Tuning a minibinder against a Roseobacter DOMON domain

The binder covers a patch of a DOMON domain-containing protein from Roseobacter where strands bearing nonpolar side chains meet several loops, one rich in aspartate and histidine. The binder is a 94-residue miniprotein.

Target: MLKSICALPLLPWAGAARAAGQIIDGDVSFDWHHTHERLTCALRAPTKGWLAVGFNADKTLKGTRFVMAALAKGVERVEDRIAVVPTHAQVETLGLSSALTDTEITHTQGGSILRFSYPVTFRDQPRLSLAPDSTVHLMLAWSQDTDFDHHSAWRKHYDITL

Starting binder: QEELEFESDEEYMDYSYKMMKKAFRKIIREYKKTGKLNKKLVSKFGNYRSFAAEDYKDPSDDKEYMKVYKEYYKIKKENGLVDEDDDDDFDDDD

A model of the two together, with the target as the first chain:
Amino acid sequence: MLKSICALPLLPWAGAARAAGQIIDGDVSFDWHHTHERLTCALRAPTKGWLAVGFNADKTLKGTRFVMAALAKGVERVEDRIAVVPTHAQVETLGLSSALTDTEITHTQGGSILRFSYPVTFRDQPRLSLAPDSTVHLMLAWSQDTDFDHHSAWRKHYDITL
Amino acid sequence: QEELEFESDEEYMDYSYKMMKKAFRKIIREYKKTGKLNKKLVSKFGNYRSFAAEDYKDPSDDKEYMKVYKEYYKIKKENGLVDEDDDDDFDDDD
């Protein structure tokens, strides 16, 4: 199910390449590119409920680092979470600060767009790397409800090279 | 936080569902007894299945879990913790 890396935009310098990629799976699309030690991402999904994007160094659910987001009655809720026992938790409840920057969730005519950036390394999870050429287990999901306790309506896993 | 080790995502998810059913029942019991929703417990016992493996059983196939979850969801909706303007059907996966 991997899609080819997106064509780069016109570049101002010869020979420069930007690490970029895209997955398109039906009505869901996920884009990424690197900017100076950060992975910048956009997830598009056919829902006005919650969206989520997760990364793991291993092909497992436990330990997944993920963003979970919804826009409800004009209020953005964008959370940095880790899959822990028994479920998952906002990183702040684990004594960490959110690693997310440049977050935005917006509604479109047919769905939502979640944008965010993560650093390419995580002090609390040193085995997880989002640097160029890293392999990760990527997880995408969405639900029709903005309640984060509502189960996903759609979920897919990918093994990708960033 | 427990440092349990699981041999598979299925084992992890089974444990997660077991613990979430227990948490939902506790919240429901307190609500029925006091008439007031304990929002601190709701915040503490977060979502159970954002990223279940594609081949893991659907929660809609667990009638006991779905009964407990539907009651929990209704209580949250009555207390303004979910969007009442969204006439959601619990059968999103069905």

All structures and changes in binding here come from computation, not experiment. Each candidate is built on the best design so far and compared with it. Mutations always belong to the binder.

The first candidate is Y72E. Tyr72, in the third helix, rests against the target's Asp149 and hydrogen-bonds to it. Predicted binding is greatly impaired, and no reliable pose emerges. Losing the ring and its hydrogen-bond donor probably hurts, as may placing one acid beside another.

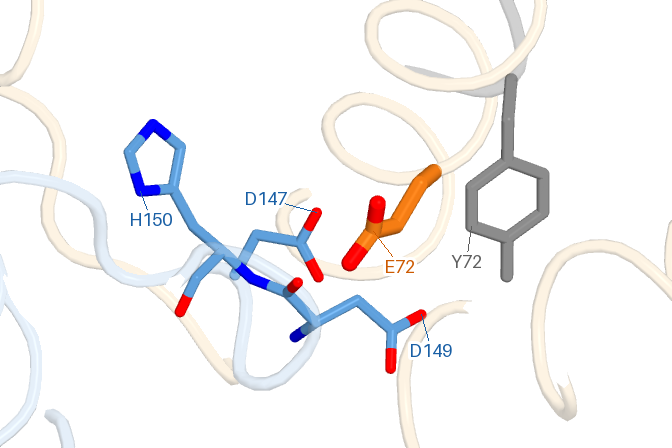
Y72E overlaid on the earlier pose near Asp147, Asp149 and His150, with the old side chain gray, the new one orange and target residues blue. These views use one predicted model apiece and draw its polar contacts as dashes; the text follows the consensus of the predictions, so the two can differ.

E54R changes a loop glutamate that touches the target's Lys156 and bonds to the His157 backbone. The binder is expected to hold about as tightly as before. Arg54 leans on His157 in a shifted pose, with contacts gained and lost elsewhere, so charge here seems to matter little.

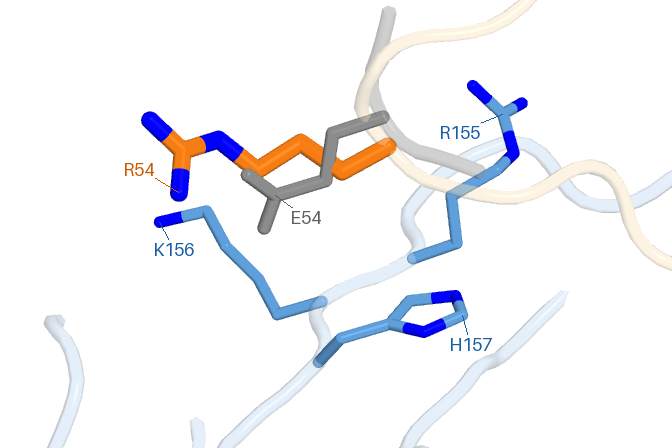
E54R beside the target's Arg155, Lys156 and His157.

Next is F51M+D92Q. The binder's loop residue Phe51 nestles among the target's Ala52, Val53, Phe66, Met139 and Ala141, while Asp92 has no lasting partner. This variant is predicted to bind far less avidly, and it cannot be placed with confidence. Flexible methionine may replace the ring poorly, though neither mutation is tested alone.

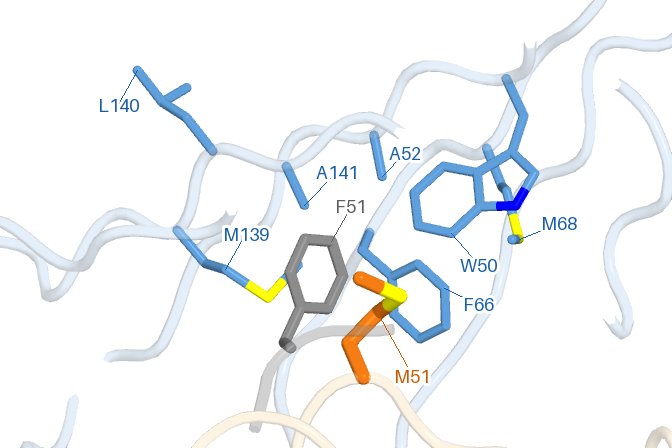
F51M among the target's Trp50, Ala52, Phe66, Met139 and Ala141.

D9L+Y72L replaces Tyr72, partner of the target's Asp149, and first-helix Asp9, which touches the target's Thr60 and bonds to the Leu61 backbone. The pair is predicted to weaken the interaction sharply, leaving no dependable pose. Leucine side chains cannot hydrogen-bond, so either loss could be responsible.

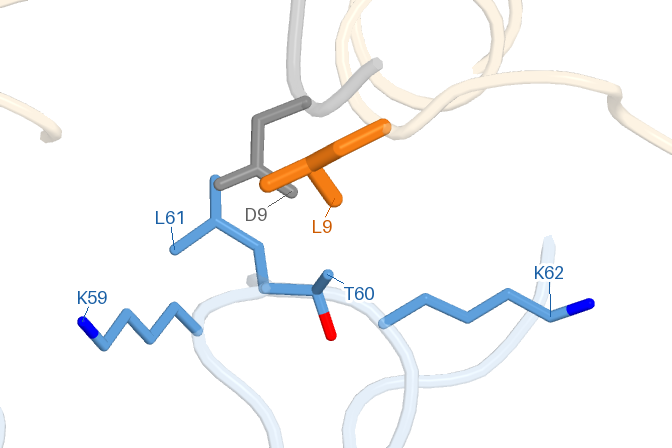
D9L overlaid on the earlier pose near the target's Thr60, Leu61 and Lys62.

In Y12E+Y72F+F90L, first-helix Tyr12 starts against the target's Leu61 and Lys62, bonding to the Val84 and Thr87 backbone. Tyr72 holds the target's Asp149, and Phe90 grazes its His150. The expected effect on affinity is severely detrimental, with no convincing pose. Both tyrosine hydroxyls disappear, but the blame cannot be apportioned.

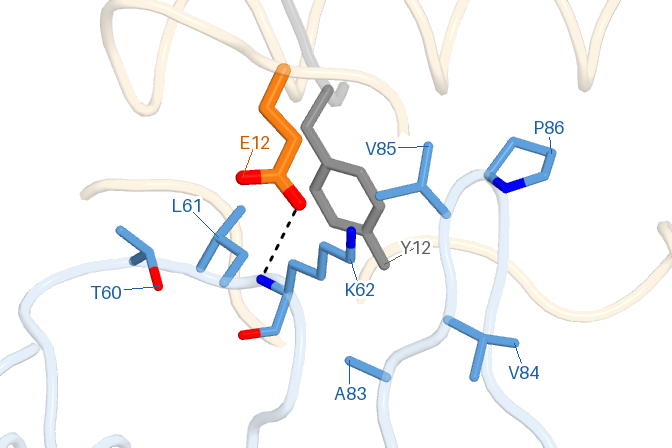
Y12E near the target's Leu61, Lys62 and Val84.

S50A alters the binder's Ser50, a loop residue lying against the target's Trp50. Modelled binding improves, and this becomes the best design so far. Ala50 keeps that contact, while the binder's Asp86 gains contacts with the target's Asp145 and Thr146. A small nonpolar group may suit the tryptophan, though the local contacts explain little.

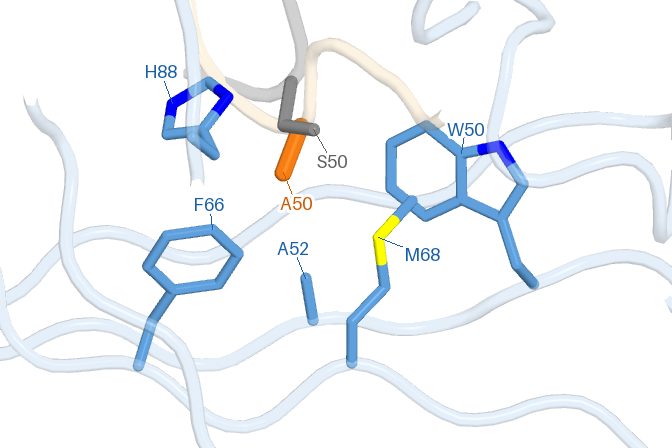
S50A beside the target's Trp50, Phe66 and Met68.

A50S+A53S+P59F changes three loop residues: Ala50 on the target's Trp50, Ala53 skimming its Leu61, Arg155 and His157, and Pro59 on its His151. Computed binding is on par with the best design so far, which stays. In a different pose, Ser50 adds a backbone bond to the target's Ser152, while Ser53 and Phe59 hardly reach the target. Gains and losses may cancel.

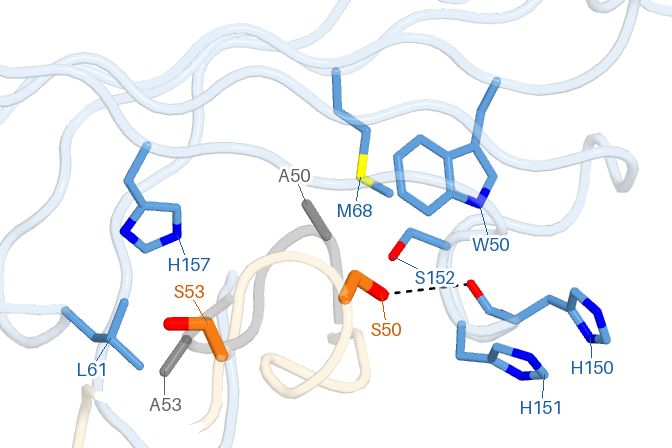
A50S and A53S near the target's Trp50, Ser152 and His157.

D9E lengthens the acid that sits against the target's Thr60 and Leu61. The binder is predicted to bind less avidly. Glu9 keeps the same contacts, but the binder's Tyr12 loses its bond to the target's Thr87 backbone, among other changes. The extra carbon perhaps nudges the helix.

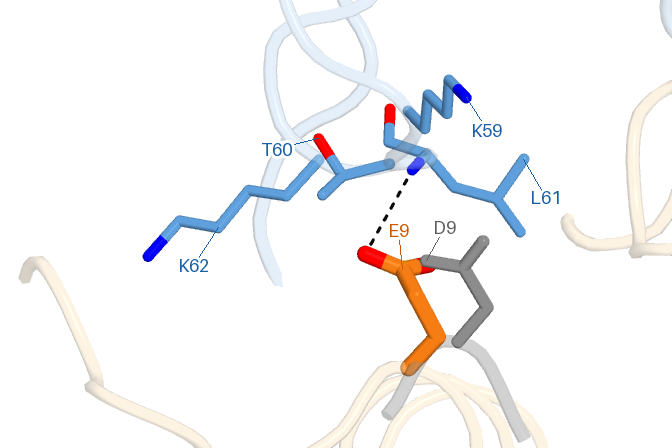
D9E beside the target's Thr60, Leu61 and Lys62.

Y12Q+G46Y replaces Tyr12, which lies on the target's Leu61, Lys62 and Val84, and loop residue Gly46, which brushes its Asp149. The interaction is predicted to weaken greatly, and no trustworthy pose remains. Tyr12's ring may be needed, though added bulk at position 46 could also be the cause.

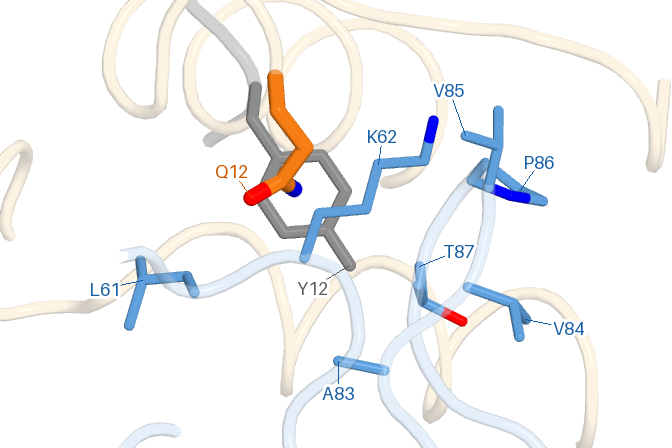
Y12Q overlaid on the earlier pose near the target's Leu61, Val84 and Thr87.

Y69T shrinks a third-helix tyrosine that covers the target's Asp149 and His150 and hydrogen-bonds to its Asp147. The computed effect on affinity is detrimental. Thr69 keeps no regular contact, presumably because it is too short to reach this loop.

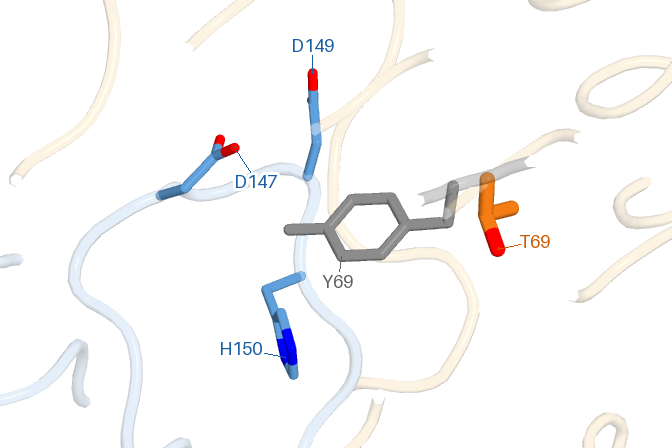
Y69T near the target's Asp147, Asp149 and His150.

N47G+Y48F+E54P reworks the binder's central loop. Asn47 grazes the target's Arg81, Phe148 and Asp149, the Tyr48 backbone bonds to its His88, and Glu54 touches its Lys156 and His157. Predicted binding is preserved, and the mutations are not kept. As the pose shifts, Phe48 settles against the target's Leu61, Phe66 and Ala83, and Gly47 bonds to its His88 and Asp149. Lost bonds to the target's His157 may offset those gains.

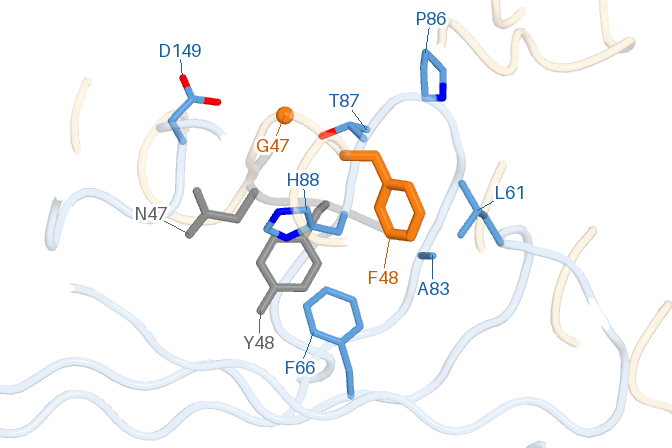
Y48F and N47G near the target's Phe66, His88 and Asp149, with the old binder overlaid on the new pose.

Y48P+R49Q changes neighboring loop residues that both meet the target's His88, Tyr48 through its backbone and Arg49 by packing. The binder is predicted to be far tighter, making this the best design so far. Pro48 rests on the target's Thr87, and Gln49 touches its His151, Ser152 and Arg155, hydrogen-bonding to Ser152. The binder's Gly46 and Asn47 gain bonds too. Proline may stiffen the loop while glutamine removes a positive charge near Arg155, but their shares are unknown.

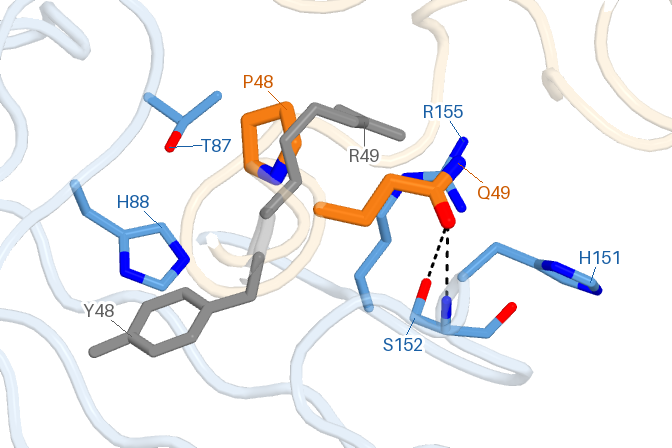
R49Q and Y48P near the target's Thr87, Ser152 and Arg155, with the old binder overlaid on the new pose.

L4Y alters a residue near the binder's N-terminus whose backbone bonds to the target's Lys62. The variant is expected to bind much as before and is set aside. Tyr4 finds no lasting partner, suggesting that the bond is dispensable.

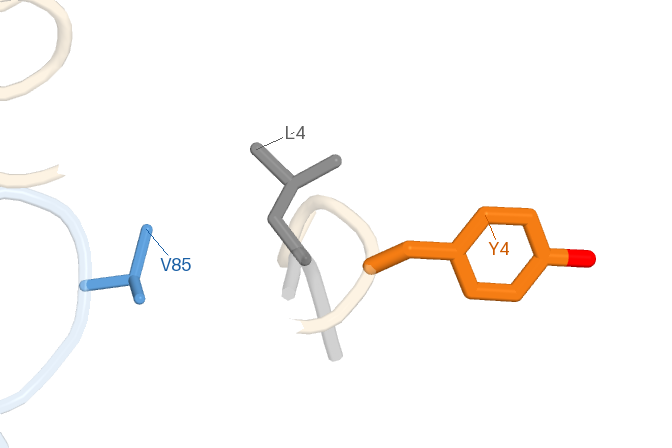
L4Y near the target's Val85.

S16Y+A50W+A52Y enlarges three small residues. First-helix Ser16 bonds to the target's Pro86 backbone, Ala50 touches its Trp50, Phe66 and Met68, and the binder's Ala52 bonds through its backbone to the target's His157. The interaction is expected to weaken greatly. The new tryptophan reaches the target's Met139 and Ala141, and Tyr16 bonds to its His88, but the binder's Leu4, Tyr12 and Met20 lose contacts. The combined bulk may disturb the fit.

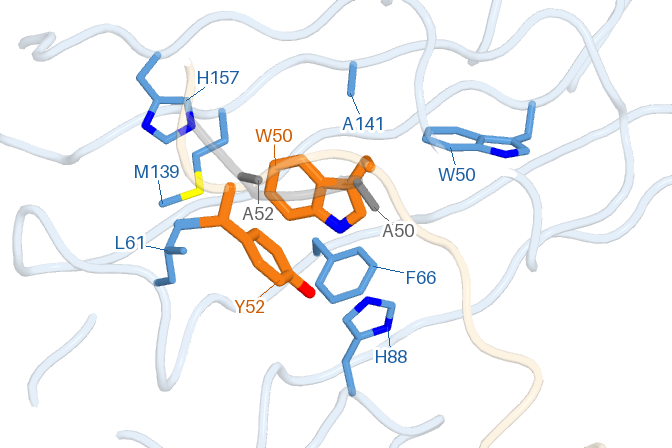
A50W and A52Y among the target's Trp50, Phe66, Met139 and His157.

S16M+Q49Y+Y73K replaces three hydrogen-bonding residues: Ser16 at the target's Pro86, Gln49 at its Ser152, and third-helix Tyr73 at its Asp145. The predicted effect on affinity is strongly detrimental. In a different pose, Met16 meets the target's Val84 and Leu94, Tyr49 touches only its His151, and Lys73 has no steady partner. The lost bonds are a plausible joint cause.

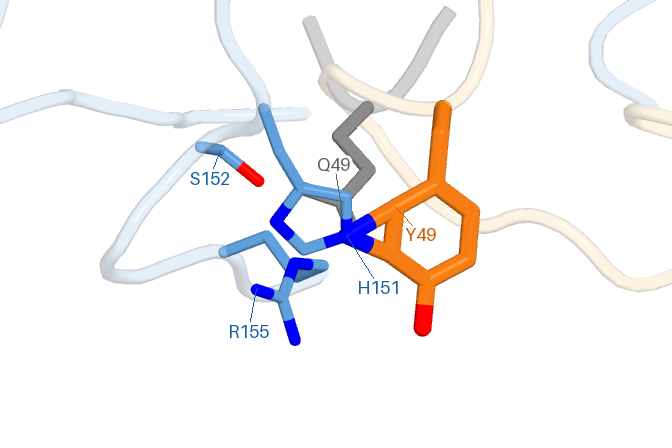
Q49Y near the target's His151, Ser152 and Arg155.

L4K returns to the leucine whose backbone bonds to the target's Lys62. Computed binding is greatly impaired. Lys4 makes no lasting contact and the pose shifts. Tyrosine gave up the same bond harmlessly, so the contacts do not explain this result, though the added positive charge might.

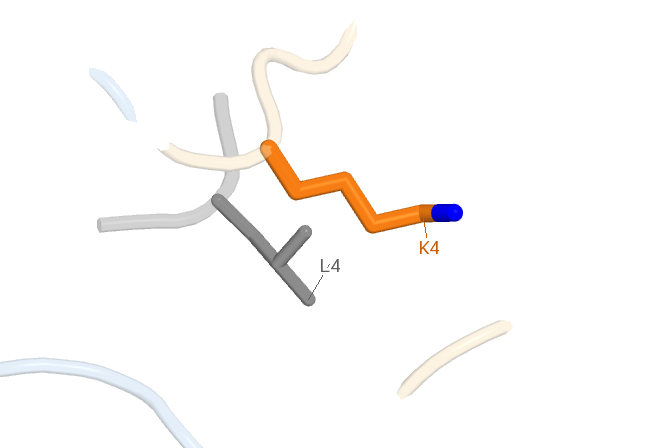
L4K, with the old binder overlaid on the new pose and no target residue close enough to draw.

Q49S+Y69F+D86Q changes Gln49, bonded to the target's Ser152, Tyr69, bonded to its Asp147 and His150, and loop residue Asp86, which bonds to its Thr146 but sits near the like-charged Asp145. The binder is expected to be tighter, and all three mutations are kept. Ser49 preserves the Ser152 bonds, Phe69 still covers Asp149 and His150, and Gln86 now hydrogen-bonds to Asp145. Relieved repulsion is a reasonable explanation, though no mutation is isolated.

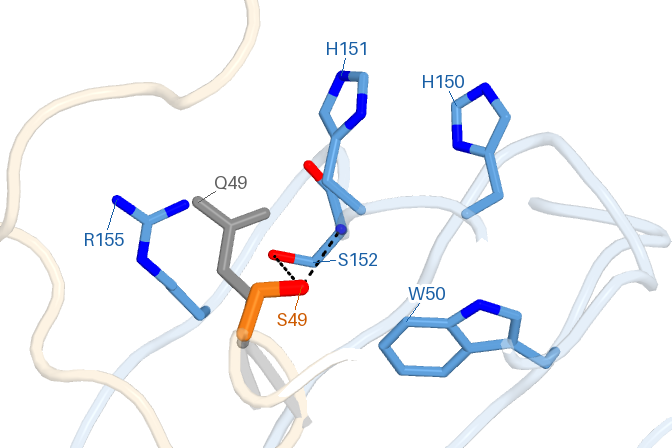
Q49S beside the target's His151, Ser152 and Arg155.

That design is the overall best. It carries Y48P+R49S+S50A+Y69F+D86Q relative to the start and is predicted to bind far better, with a confidently modelled interface.

Final binder: QEELEFESDEEYMDYSYKMMKKAFRKIIREYKKTGKLNKKLVSKFGNPSAFAAEDYKDPSDDKEYMKVFKEYYKIKKENGLVDEDQDDDFDDDD

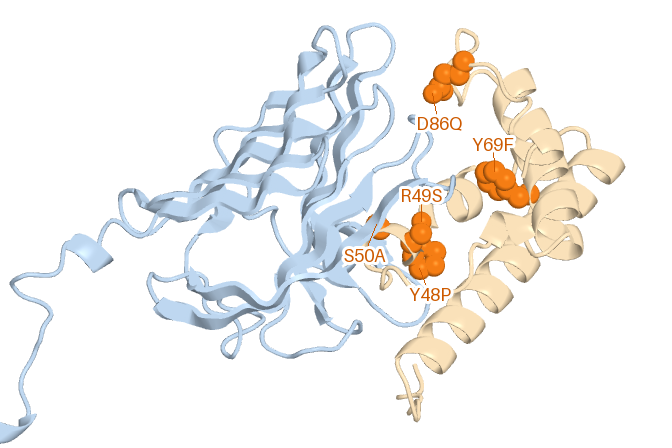
The final complex, with the target pale blue, the binder pale orange and side chains that differ from the start as orange spheres.

The predictions favor a central binder loop with proline at 48, a neutral hydrogen-bonding side chain at 49 for the target's Ser152, and a small residue at 50, preferably alanine, against its Trp50. They favor keeping Phe51, which ends up among the target's Leu61, Phe66, Ala83, Thr87 and His88. On the first helix, short Asp9 and aromatic Tyr12 hold the target's loops around Leu61 and Val84.

Facing the target's acidic loop, the predictions favor a ring at 69, tyrosines at 72 and 73, and neutral glutamine at 86, with the binder's Lys76 pairing with Asp147 and Asp149. Several of these preferences rest on combined mutations. Position 54 appears tolerant. The changes to avoid, on these predictions, are an acid at 72, a longer acid at 9, a short side chain at 69, lysine at 4, and enlarging positions 16, 50 and 52 together.